# Substitutions in a minibinder against an N-acetyltransferase domain-containing protein

The target was an N-acetyltransferase domain-containing protein from Eubacteriales.

Target sequence: MSPLRFFTAEDPDMVWVRAIRRQVFVQDLGVPEQQEFDAADLPGADTVYALLAAEGCPLGTGRLQGAAENYKIGRIAFLPAARGQGSGRRLVTALVRRAAEQGAHRVPVDARLEAVGFYEKLGFVPCGQPFVQRGMRHLPMELTGAALRRLLGENDHDEEEK

Starting binder sequence: SDEELLEEFTRLYKEKGLNPKKEEYRKRFMEVLRELREEDPELFLDVVRLFIKQLKNAKTEKEKEYIFQFVKILTEELKELLERKRRQ

In silico complex, binder last:
């Protein structure tokens, strides 16, 4: 699998990021439109984005916000056509790898409760109390230590589709 | 060619989505695509190829409706992109 391209908020490919997030979070999940995009999405923020393509089609996205070893994964979203083909594992692994290349030893995510099982399978563990954001319940989780190294070493093996 | 891609998109769109509301979305989208072709040809190709592929693969009414909703959303995002380029 070729490495994903990472880009900042000034990149024209942000049109895909915004469109996919509006479709998944605003339309499908009911997030109020004015709450979906935040300060981390502004030009000049320390946020990078990736797109996951299936057969050349941008169908999923995620972001990695932060700097100086303090990176956080967020806004993981897939159009239905990309779901269930290992796409989530591929995208999150790429974001984790990027963070590790930038010096991170710990990669947190605020997981929607419906996604906790997905992150647990990747080796993330809970690291805080549940909370509500954008009208959805979340559980803070993190990937660190041996689990982090295992994910980055195991991503070259094919996985059963979930 | 670009015109061949637009013709294929139009044919597929009309084949899969034949009500007046979807035709209105198509017309708006085509207007934006023509401007995009001039301003960012690589993004133009990516967008058209995406929808050709999605329309070819759509089998159910739910899949078709999702694509048409996404056309509406992407049209607005592309309009904002083009407006930003004009201000720079």
């Amino acid at each position: 699998m070729s490495p994903l391209r990472f880009f900042t908020a000034e990149d024209p490919d942000m049109v895909w990021v915004r469109a996919i997030r509006r479709q998944v979070f605003v339309q499908d999940l009911g997030v109020p439109e004015q709450q979906e995009f935040d300060a981390a999405d502004l030009p000049g923020a320390d946020t990078v984005y990736a797109l996951l393509a299936a057969e050349g089609c941008p169908l999923g996205t995620g972001r990695l916000q932060g700097a100086a070893e303090n990176y956080k994964i967020g806004r993981i979203a897939f159009l239905p056509a990309a779901r269930g083909q290992g796409s989530g594992r591929r995208l999150v692994t790429a974001l984790v790898r990027r963070a590790a290349e930038q010096g991170a030893h710990r990669v947190p995510v605020d997981a929607r409760l419906e996604a906790v099982g997905f992150y647990e399978k990747l080796g993330f563990v809970p690291c805080g109390q549940p909370f509500v954001q954008r009208g959805m319940r979340h559980l803070p989780m993190e990937l660190t230590g041996a689990a982090l190294r295992r994910l980055l070493g195991e991503n070259d093996h094919d996985e059963e589709e979930k | 060619s670009d015109e061949e891609l637009l013709e294929e998109f139009t044919r597929l769109y009309k084949e899969k989505g034949l009500n007046p509301k979807k035709e209105e979305y198509r017309k708006r989208f085509m207007e934006v695509l023509r401007e995009l072709r001039e301003e960012d040809p690589e993004l133009f190709l990516d967008v058209v190829r995406l929808f050709i592929k999605q329309l070819k693969n759509a089998k159910t009414e739910k899949e078709k409706e999702y694509i048409f909703q996404f056309v509406k959303i992407l049209t607005e995002e592309l309009k904002e992109l083009l407006e930003r380029k004009r201000r720079q």

All structures, and all verdicts on whether a substitution strengthened, weakened or maintained binding, were computed rather than measured.

1. Leu74Glu, in helix 4 of the binder, had a strongly negative predicted effect relative to the starting design. The leucine had rested against target Trp16, whereas the variant could not be placed reliably on the target. Burying a carboxylate beside an indole ring probably cost hydration as well as a hydrophobic contact. The starting design remained the incumbent, the best design so far.

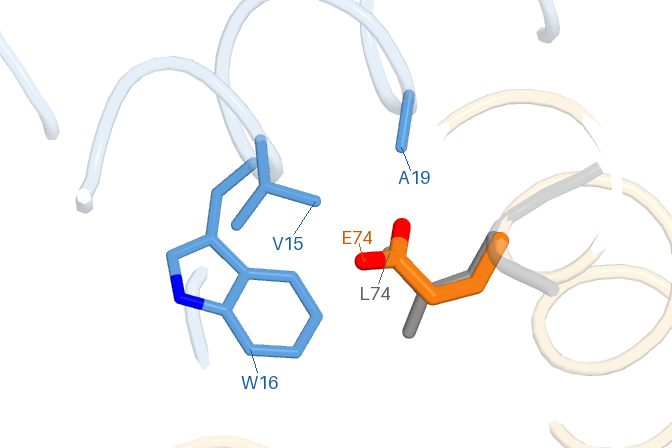
Binder Leu74Glu, with the old side chain in gray, the new one in orange, and target Val15, Trp16 and Ala19 in blue. These views use one predicted model apiece and draw its polar contacts as dashes; the discussion ignores those that don't recur across predictions.

2. With Leu43Met, in helix 3, the binder was predicted to bind far more weakly, and leucine was retained. Leu43 had touched target Val15 and Trp16, but no dependable complex emerged with methionine. Both side chains are nonpolar and similar in size, so the compact, branched shape of leucine may have mattered.

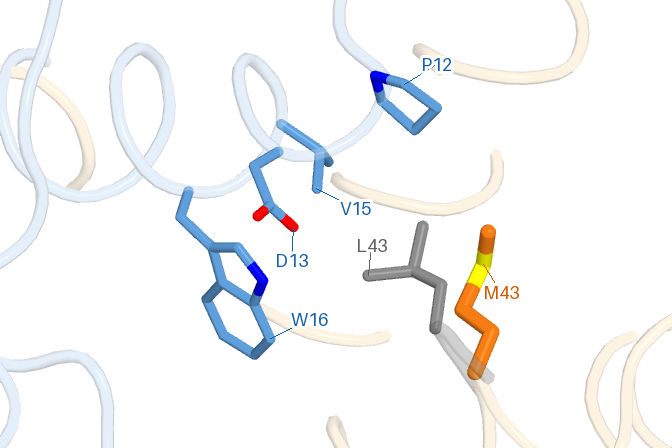
Leu43Met near target Pro12, Asp13, Val15 and Trp16, with the variant overlaid on the earlier design's pose.

3. Tyr66Arg and Ile73Phe, both in helix 4, had a positive predicted effect and gave a new incumbent. Tyr66 had lain against target Gln23, Leu79 and Pro80 and hydrogen-bonded to Asp28. Arginine kept the Pro80 contact and formed a salt bridge with Asp28. Phe73 kept the isoleucine's contacts with target Ala19, Arg22 and Gln23 and also reached Gln27. Among other changes, binder Glu76 gained a salt bridge to target Arg22, and binder Lys53 lost a hydrogen bond to the backbone of target Glu55. Charge pairing and broader coverage of the target helix may both have helped, but neither substitution was tested alone.

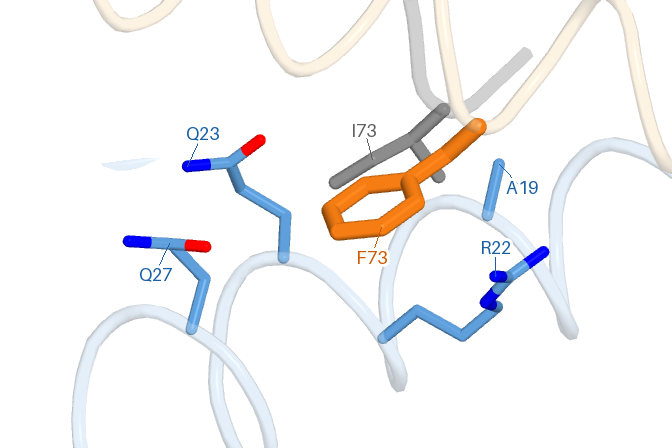
Ile73Phe with target Ala19, Arg22, Gln23 and Gln27.

4. Phe73Arg and Glu77Arg, in helix 4, were together predicted to weaken binding greatly and were discarded. Phe73 had covered the target helix around Ala19 and Arg22, while Glu77 had formed salt bridges with target Arg18 and Arg22. The variant had no trustworthy binding mode, plausibly because the new positive charges faced a patch that was already positive.

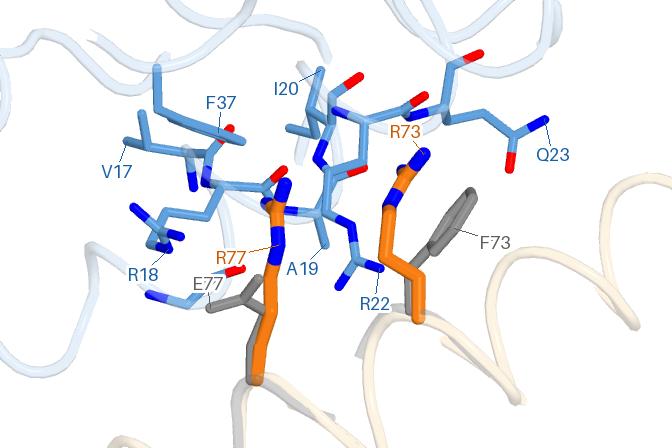
Phe73Arg and Glu77Arg overlaid on the earlier design's pose, with target residues including Arg18, Ala19, Arg22 and Gln23.

5. Asp46Thr, in helix 3, left predicted binding about the same, and the incumbent stood. Aspartate had touched only target Met1, while threonine also met Trp16 and Pro58. Its methyl group may have suited these nonpolar neighbours, but the added contacts brought no evident benefit.

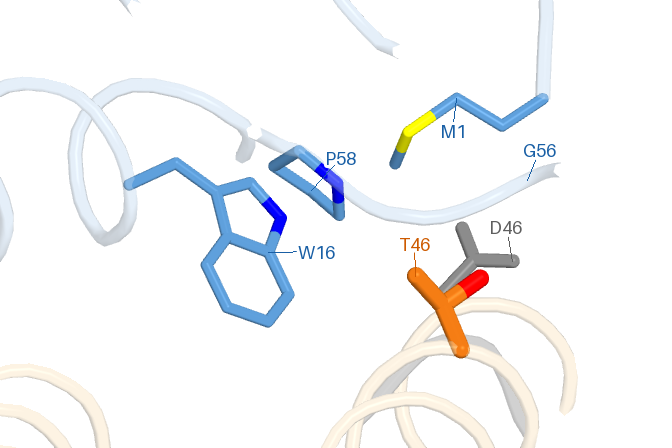
Asp46Thr with target Met1, Trp16, Gly56 and Pro58.

6. This step combined the reversion Arg66Tyr with Glu77Lys in helix 4, and the predicted effect was strongly negative. Arg66 had paired with target Asp28, and Glu77 with target Arg18 and Arg22. The variant's position on the target was uncertain, and it was dropped. Since tyrosine had been accommodated in the starting design, repulsion between lysine and the arginines was the likelier cause, although this was not isolated.

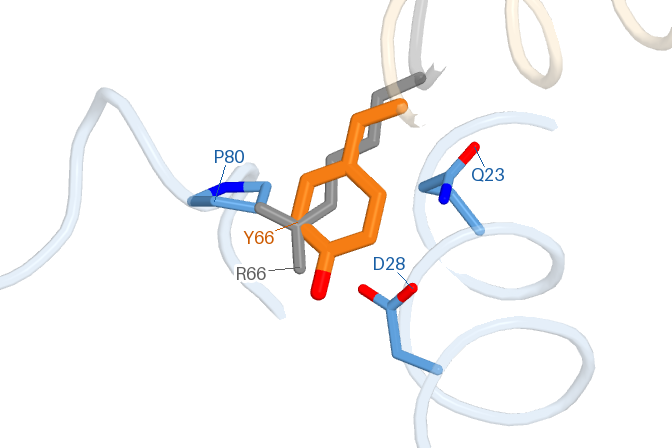
Arg66Tyr with target Gln23, Asp28 and Pro80.

7. A design carrying Leu43Phe in helix 3 and Phe70Trp in helix 4 was predicted to bind much more weakly and was set aside. Leu43 had sat against target Val15 and Trp16, and Phe70 among target Ala19, Ile20, Gln23 and Leu79. No credible complex was obtained with the larger side chains, suggesting that at least one of these sites lacked spare room.

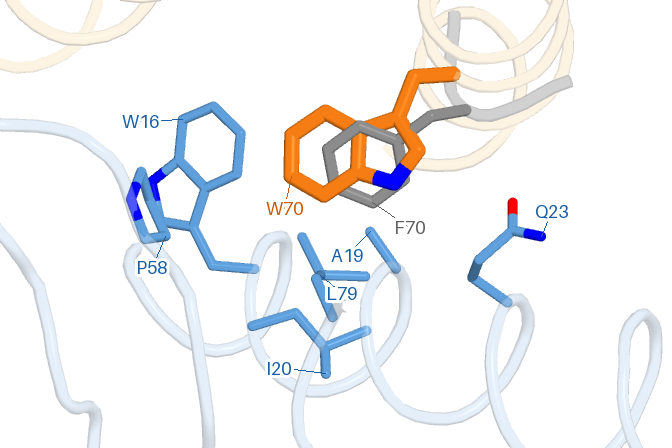
Phe70Trp with target Trp16, Ala19, Ile20, Gln23, Pro58 and Leu79.

8. For Asp46Phe, in helix 3, the predicted effect was large and negative, so aspartate stayed. The ring kept the contact with target Met1 and added Trp16, Gly56 and Pro58. However, binder Leu43 came away from target Val15 and Trp16, and binder Phe70 from target Leu79. Unlike the smaller threonine, phenylalanine seemed to make its contacts at the expense of existing ones.

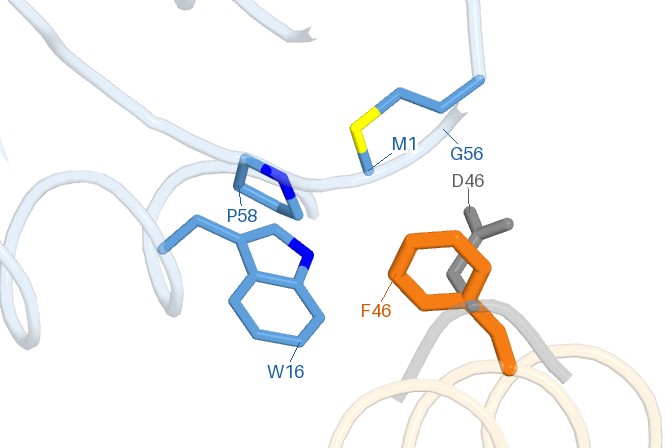
Asp46Phe with target Met1, Trp16, Gly56 and Pro58.

9. Asp46Glu in helix 3 and Phe70Leu in helix 4 sharply lowered predicted binding and were not kept. Asp46 had touched only target Met1, whereas Phe70 had occupied the largely nonpolar site around target Ala19, Ile20 and Leu79. The variant could not be positioned with confidence. Leucine may have underfilled that site, though the longer acid at position 46 could also have contributed.

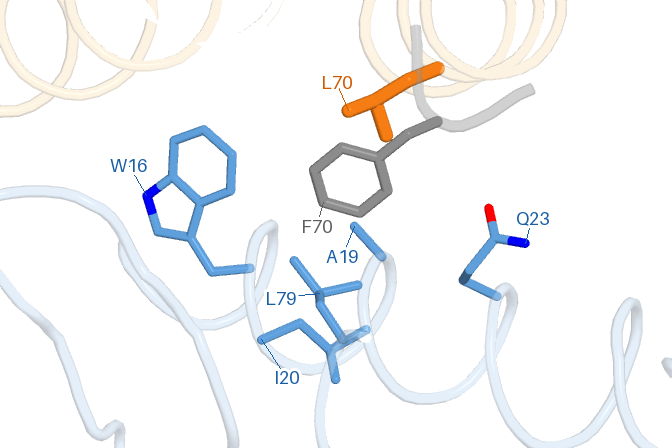
Phe70Leu with target Trp16, Ala19, Ile20, Gln23 and Leu79.

10. With Lys72Gln and Thr75Asn, both in helix 4, the design was predicted to bind more tightly and became the incumbent. Neither position touched the target consistently before or after the substitutions, so the contacts did not explain the gain. Removing a positive charge from the helix that faced target Arg18 and Arg22 was one possible, untested reason.

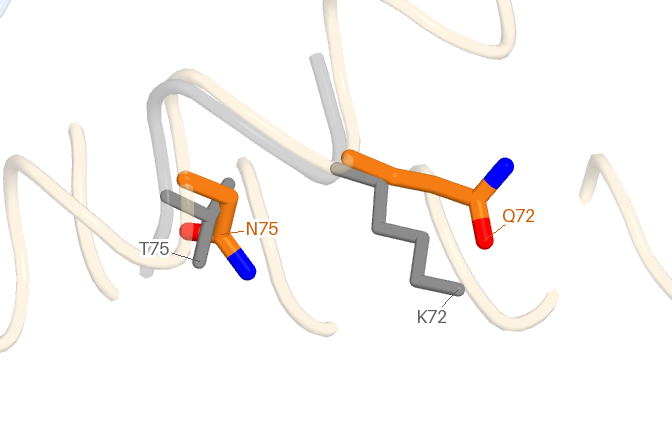
Lys72Gln and Thr75Asn, with no target residue near enough to be drawn.

11. Leu74Phe and Glu77Asp, in helix 4, had a strongly negative predicted effect, leaving the incumbent in place. Leu74 had nestled against target Val15, Trp16 and Ala19, and Glu77 had bridged target Arg18 and Arg22. No reliable arrangement was found for the variant, although both substitutions preserved chemical class. The ring may have been too bulky, the aspartate too short, or both.

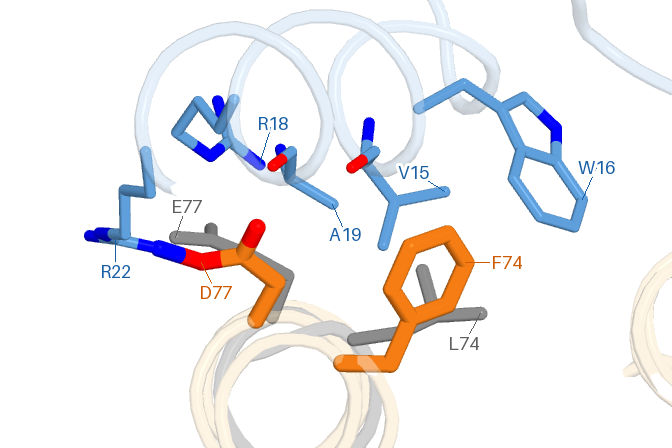
Leu74Phe and Glu77Asp with target Val15, Trp16, Arg18, Ala19 and Arg22.

12. Leu50Phe, in helix 3, had a positive predicted effect and was carried forward. Leucine had contacted target Trp16, Cys57 and Pro58. Phenylalanine kept these contacts and extended to Leu79, probably filling nonpolar space that leucine had left open. The gain came even though binder Asp46 now lay near the like charge of target Asp13.

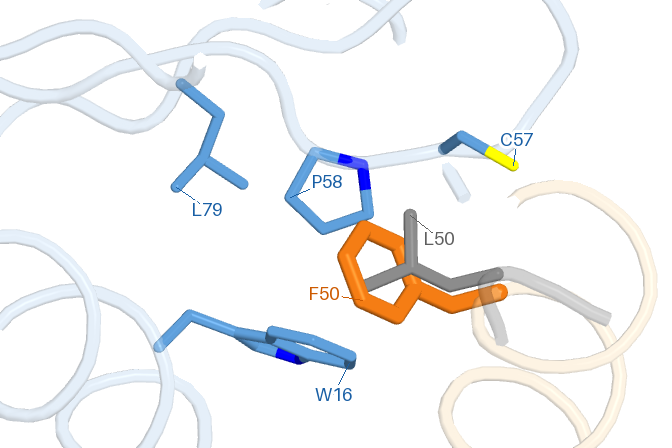
Leu50Phe with target Trp16, Cys57, Pro58 and Leu79.

13. Phe70Gln and Leu78Ala, in helix 4, gave a design predicted to bind far more weakly, and it was rejected. In the incumbent, Phe70 had lain among target Trp16, Ala19, Ile20, Gln23 and Leu79, and Leu78 against target Val15. The variant had no well-defined placement. Both substitutions removed hydrophobic surface, which probably explained the loss, but their shares could not be separated.

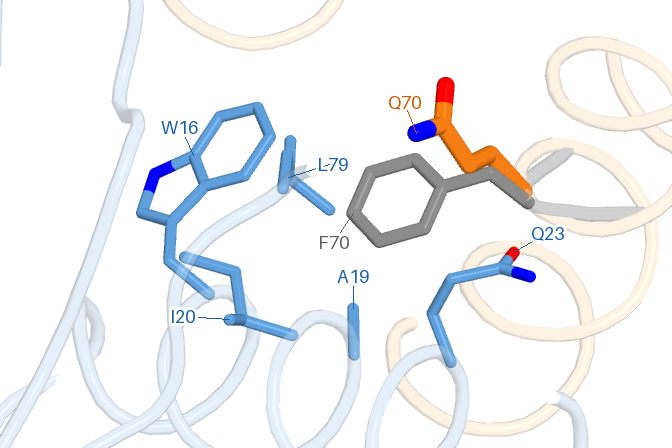
Phe70Gln with target Trp16, Ala19, Ile20, Gln23 and Leu79.

14. The predicted effect of Phe50Arg, in helix 3, was strongly negative, and phenylalanine was retained. Arginine still lay along target Trp16, Cys57 and Pro58 but no longer touched Leu79. Binder Asp46, Phe70 and Leu81 also lost contact with target Met1, Gln23 and Pro12, respectively. A charged group appeared ill suited to a nonpolar patch that had accepted leucine and favored phenylalanine.

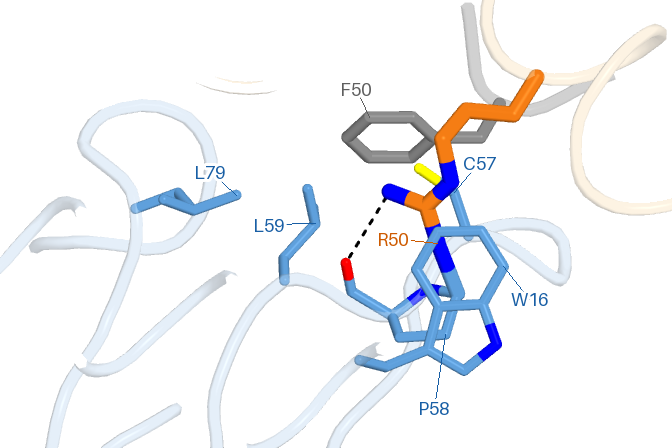
Phe50Arg with target Trp16, Cys57, Pro58, Leu59 and Leu79.

15. Phe73Leu and Glu76Ser, in helix 4, were predicted to make binding much weaker and were not adopted. Leu73 kept target Ala19 and Gln23 and met Trp16, but lost Arg22 and Gln27. Ser76 hydrogen-bonded to target Gln27 in place of the glutamate's salt bridge to Arg22. The binder shifted, drawing its Leu43 and Val47 off target Trp16 and bringing its Arg84 near target Arg18. A new hydrogen bond from binder Gln54 to the backbone of target Gly56 apparently did not compensate. The ring, the salt bridge or both may have held the binder in register.

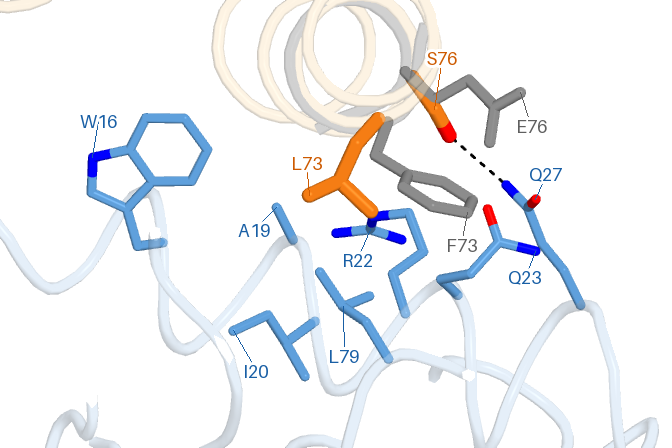
Phe73Leu and Glu76Ser, with the old binder overlaid on the new pose and target residues including Trp16, Ala19, Arg22, Gln23 and Gln27.

16. With Glu77Ile alone, in helix 4, the binder was predicted to bind more weakly, so glutamate stayed. Isoleucine preserved the contacts with target Val15 and Arg18 and added Ala19, but could not form the salt bridges to Arg18 and Arg22. Binder Glu80 paired with target Arg18 instead, perhaps softening the loss. Meanwhile, binder Phe73 and Leu74 lost target Ala19, and binder Leu43 lost target Trp16. As with the other variants at position 77, the result was consistent with a need for both the charge and the reach of glutamate.

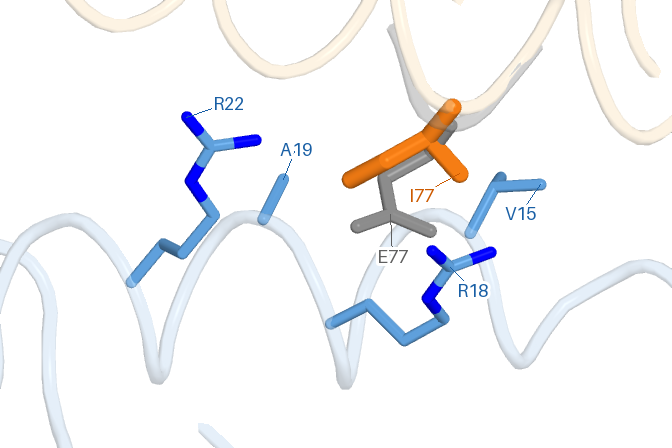
Glu77Ile with target Val15, Arg18, Ala19 and Arg22.

17. Asp46Thr and Arg49Glu, in helix 3, had a roughly neutral predicted effect and were not carried forward. Threonine again added target Trp16 and Pro58 to the Met1 contact, and it removed the negative charge near target Asp13. Arg49 had only grazed target Cys57, and Glu49 made no lasting contact. Neither original side chain seemed to contribute much.

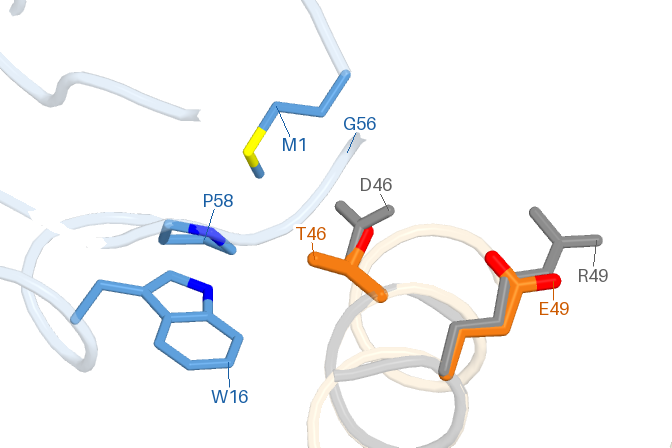
Asp46Thr and Arg49Glu with target Met1, Trp16, Gly56 and Pro58.

The best design was the incumbent from step 12, carrying Leu50Phe, Tyr66Arg, Lys72Gln, Ile73Phe and Thr75Asn. It was predicted to bind far more tightly than the starting design, and its interface was modelled with confidence.

Final binder sequence: SDEELLEEFTRLYKEKGLNPKKEEYRKRFMEVLRELREEDPELFLDVVRFFIKQLKNAKTEKEKERIFQFVQFLNEELKELLERKRRQ

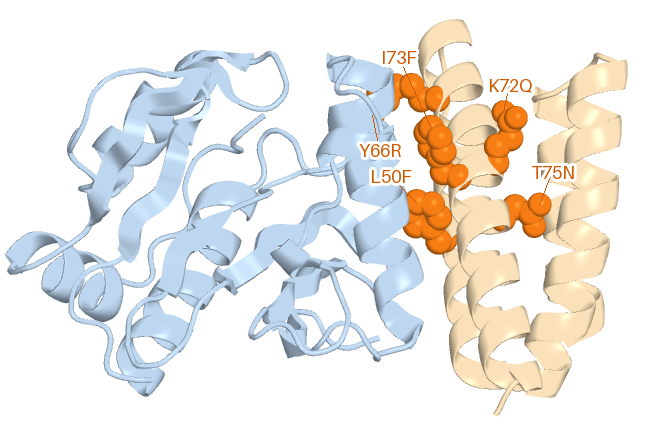
The whole final complex, with the target in pale blue, the binder in pale orange and the side chains that differ from the start as orange spheres.

The predictions favored a closely fitted hydrophobic face on binder helices 3 and 4. Leu43, Val47, Leu74, Leu78 and Leu81 covered the region around target Val15 and Trp16, while Phe50 and Phe70 each spanned from target Trp16 to Leu79. Phe73 lay along the target helix from Ala19 to Gln27. Complementary charges bordered this face, with binder Glu77 against target Arg18 and Arg22, Glu76 against target Arg22, Arg66 against target Asp28, and Lys53 against target Glu55. Single substitutions supported leucine at 43, phenylalanine at 50, a nonpolar residue at 74 and glutamate at 77. Support for Arg66, Phe70, Phe73, Glu76 and Leu78, and for the noncontacting Gln72 and Asn75, came only from pairs.

The predictions disfavored charge at binder positions 50 and 74, methionine at 43, a bulky ring at 46 and loss of the glutamate at 77. Paired substitutions also argued against resizing Phe70 or placing positive residues opposite target Arg18 and Arg22. Added bulk was favored where it reached more of the target while leaving the existing hydrophobic face in place.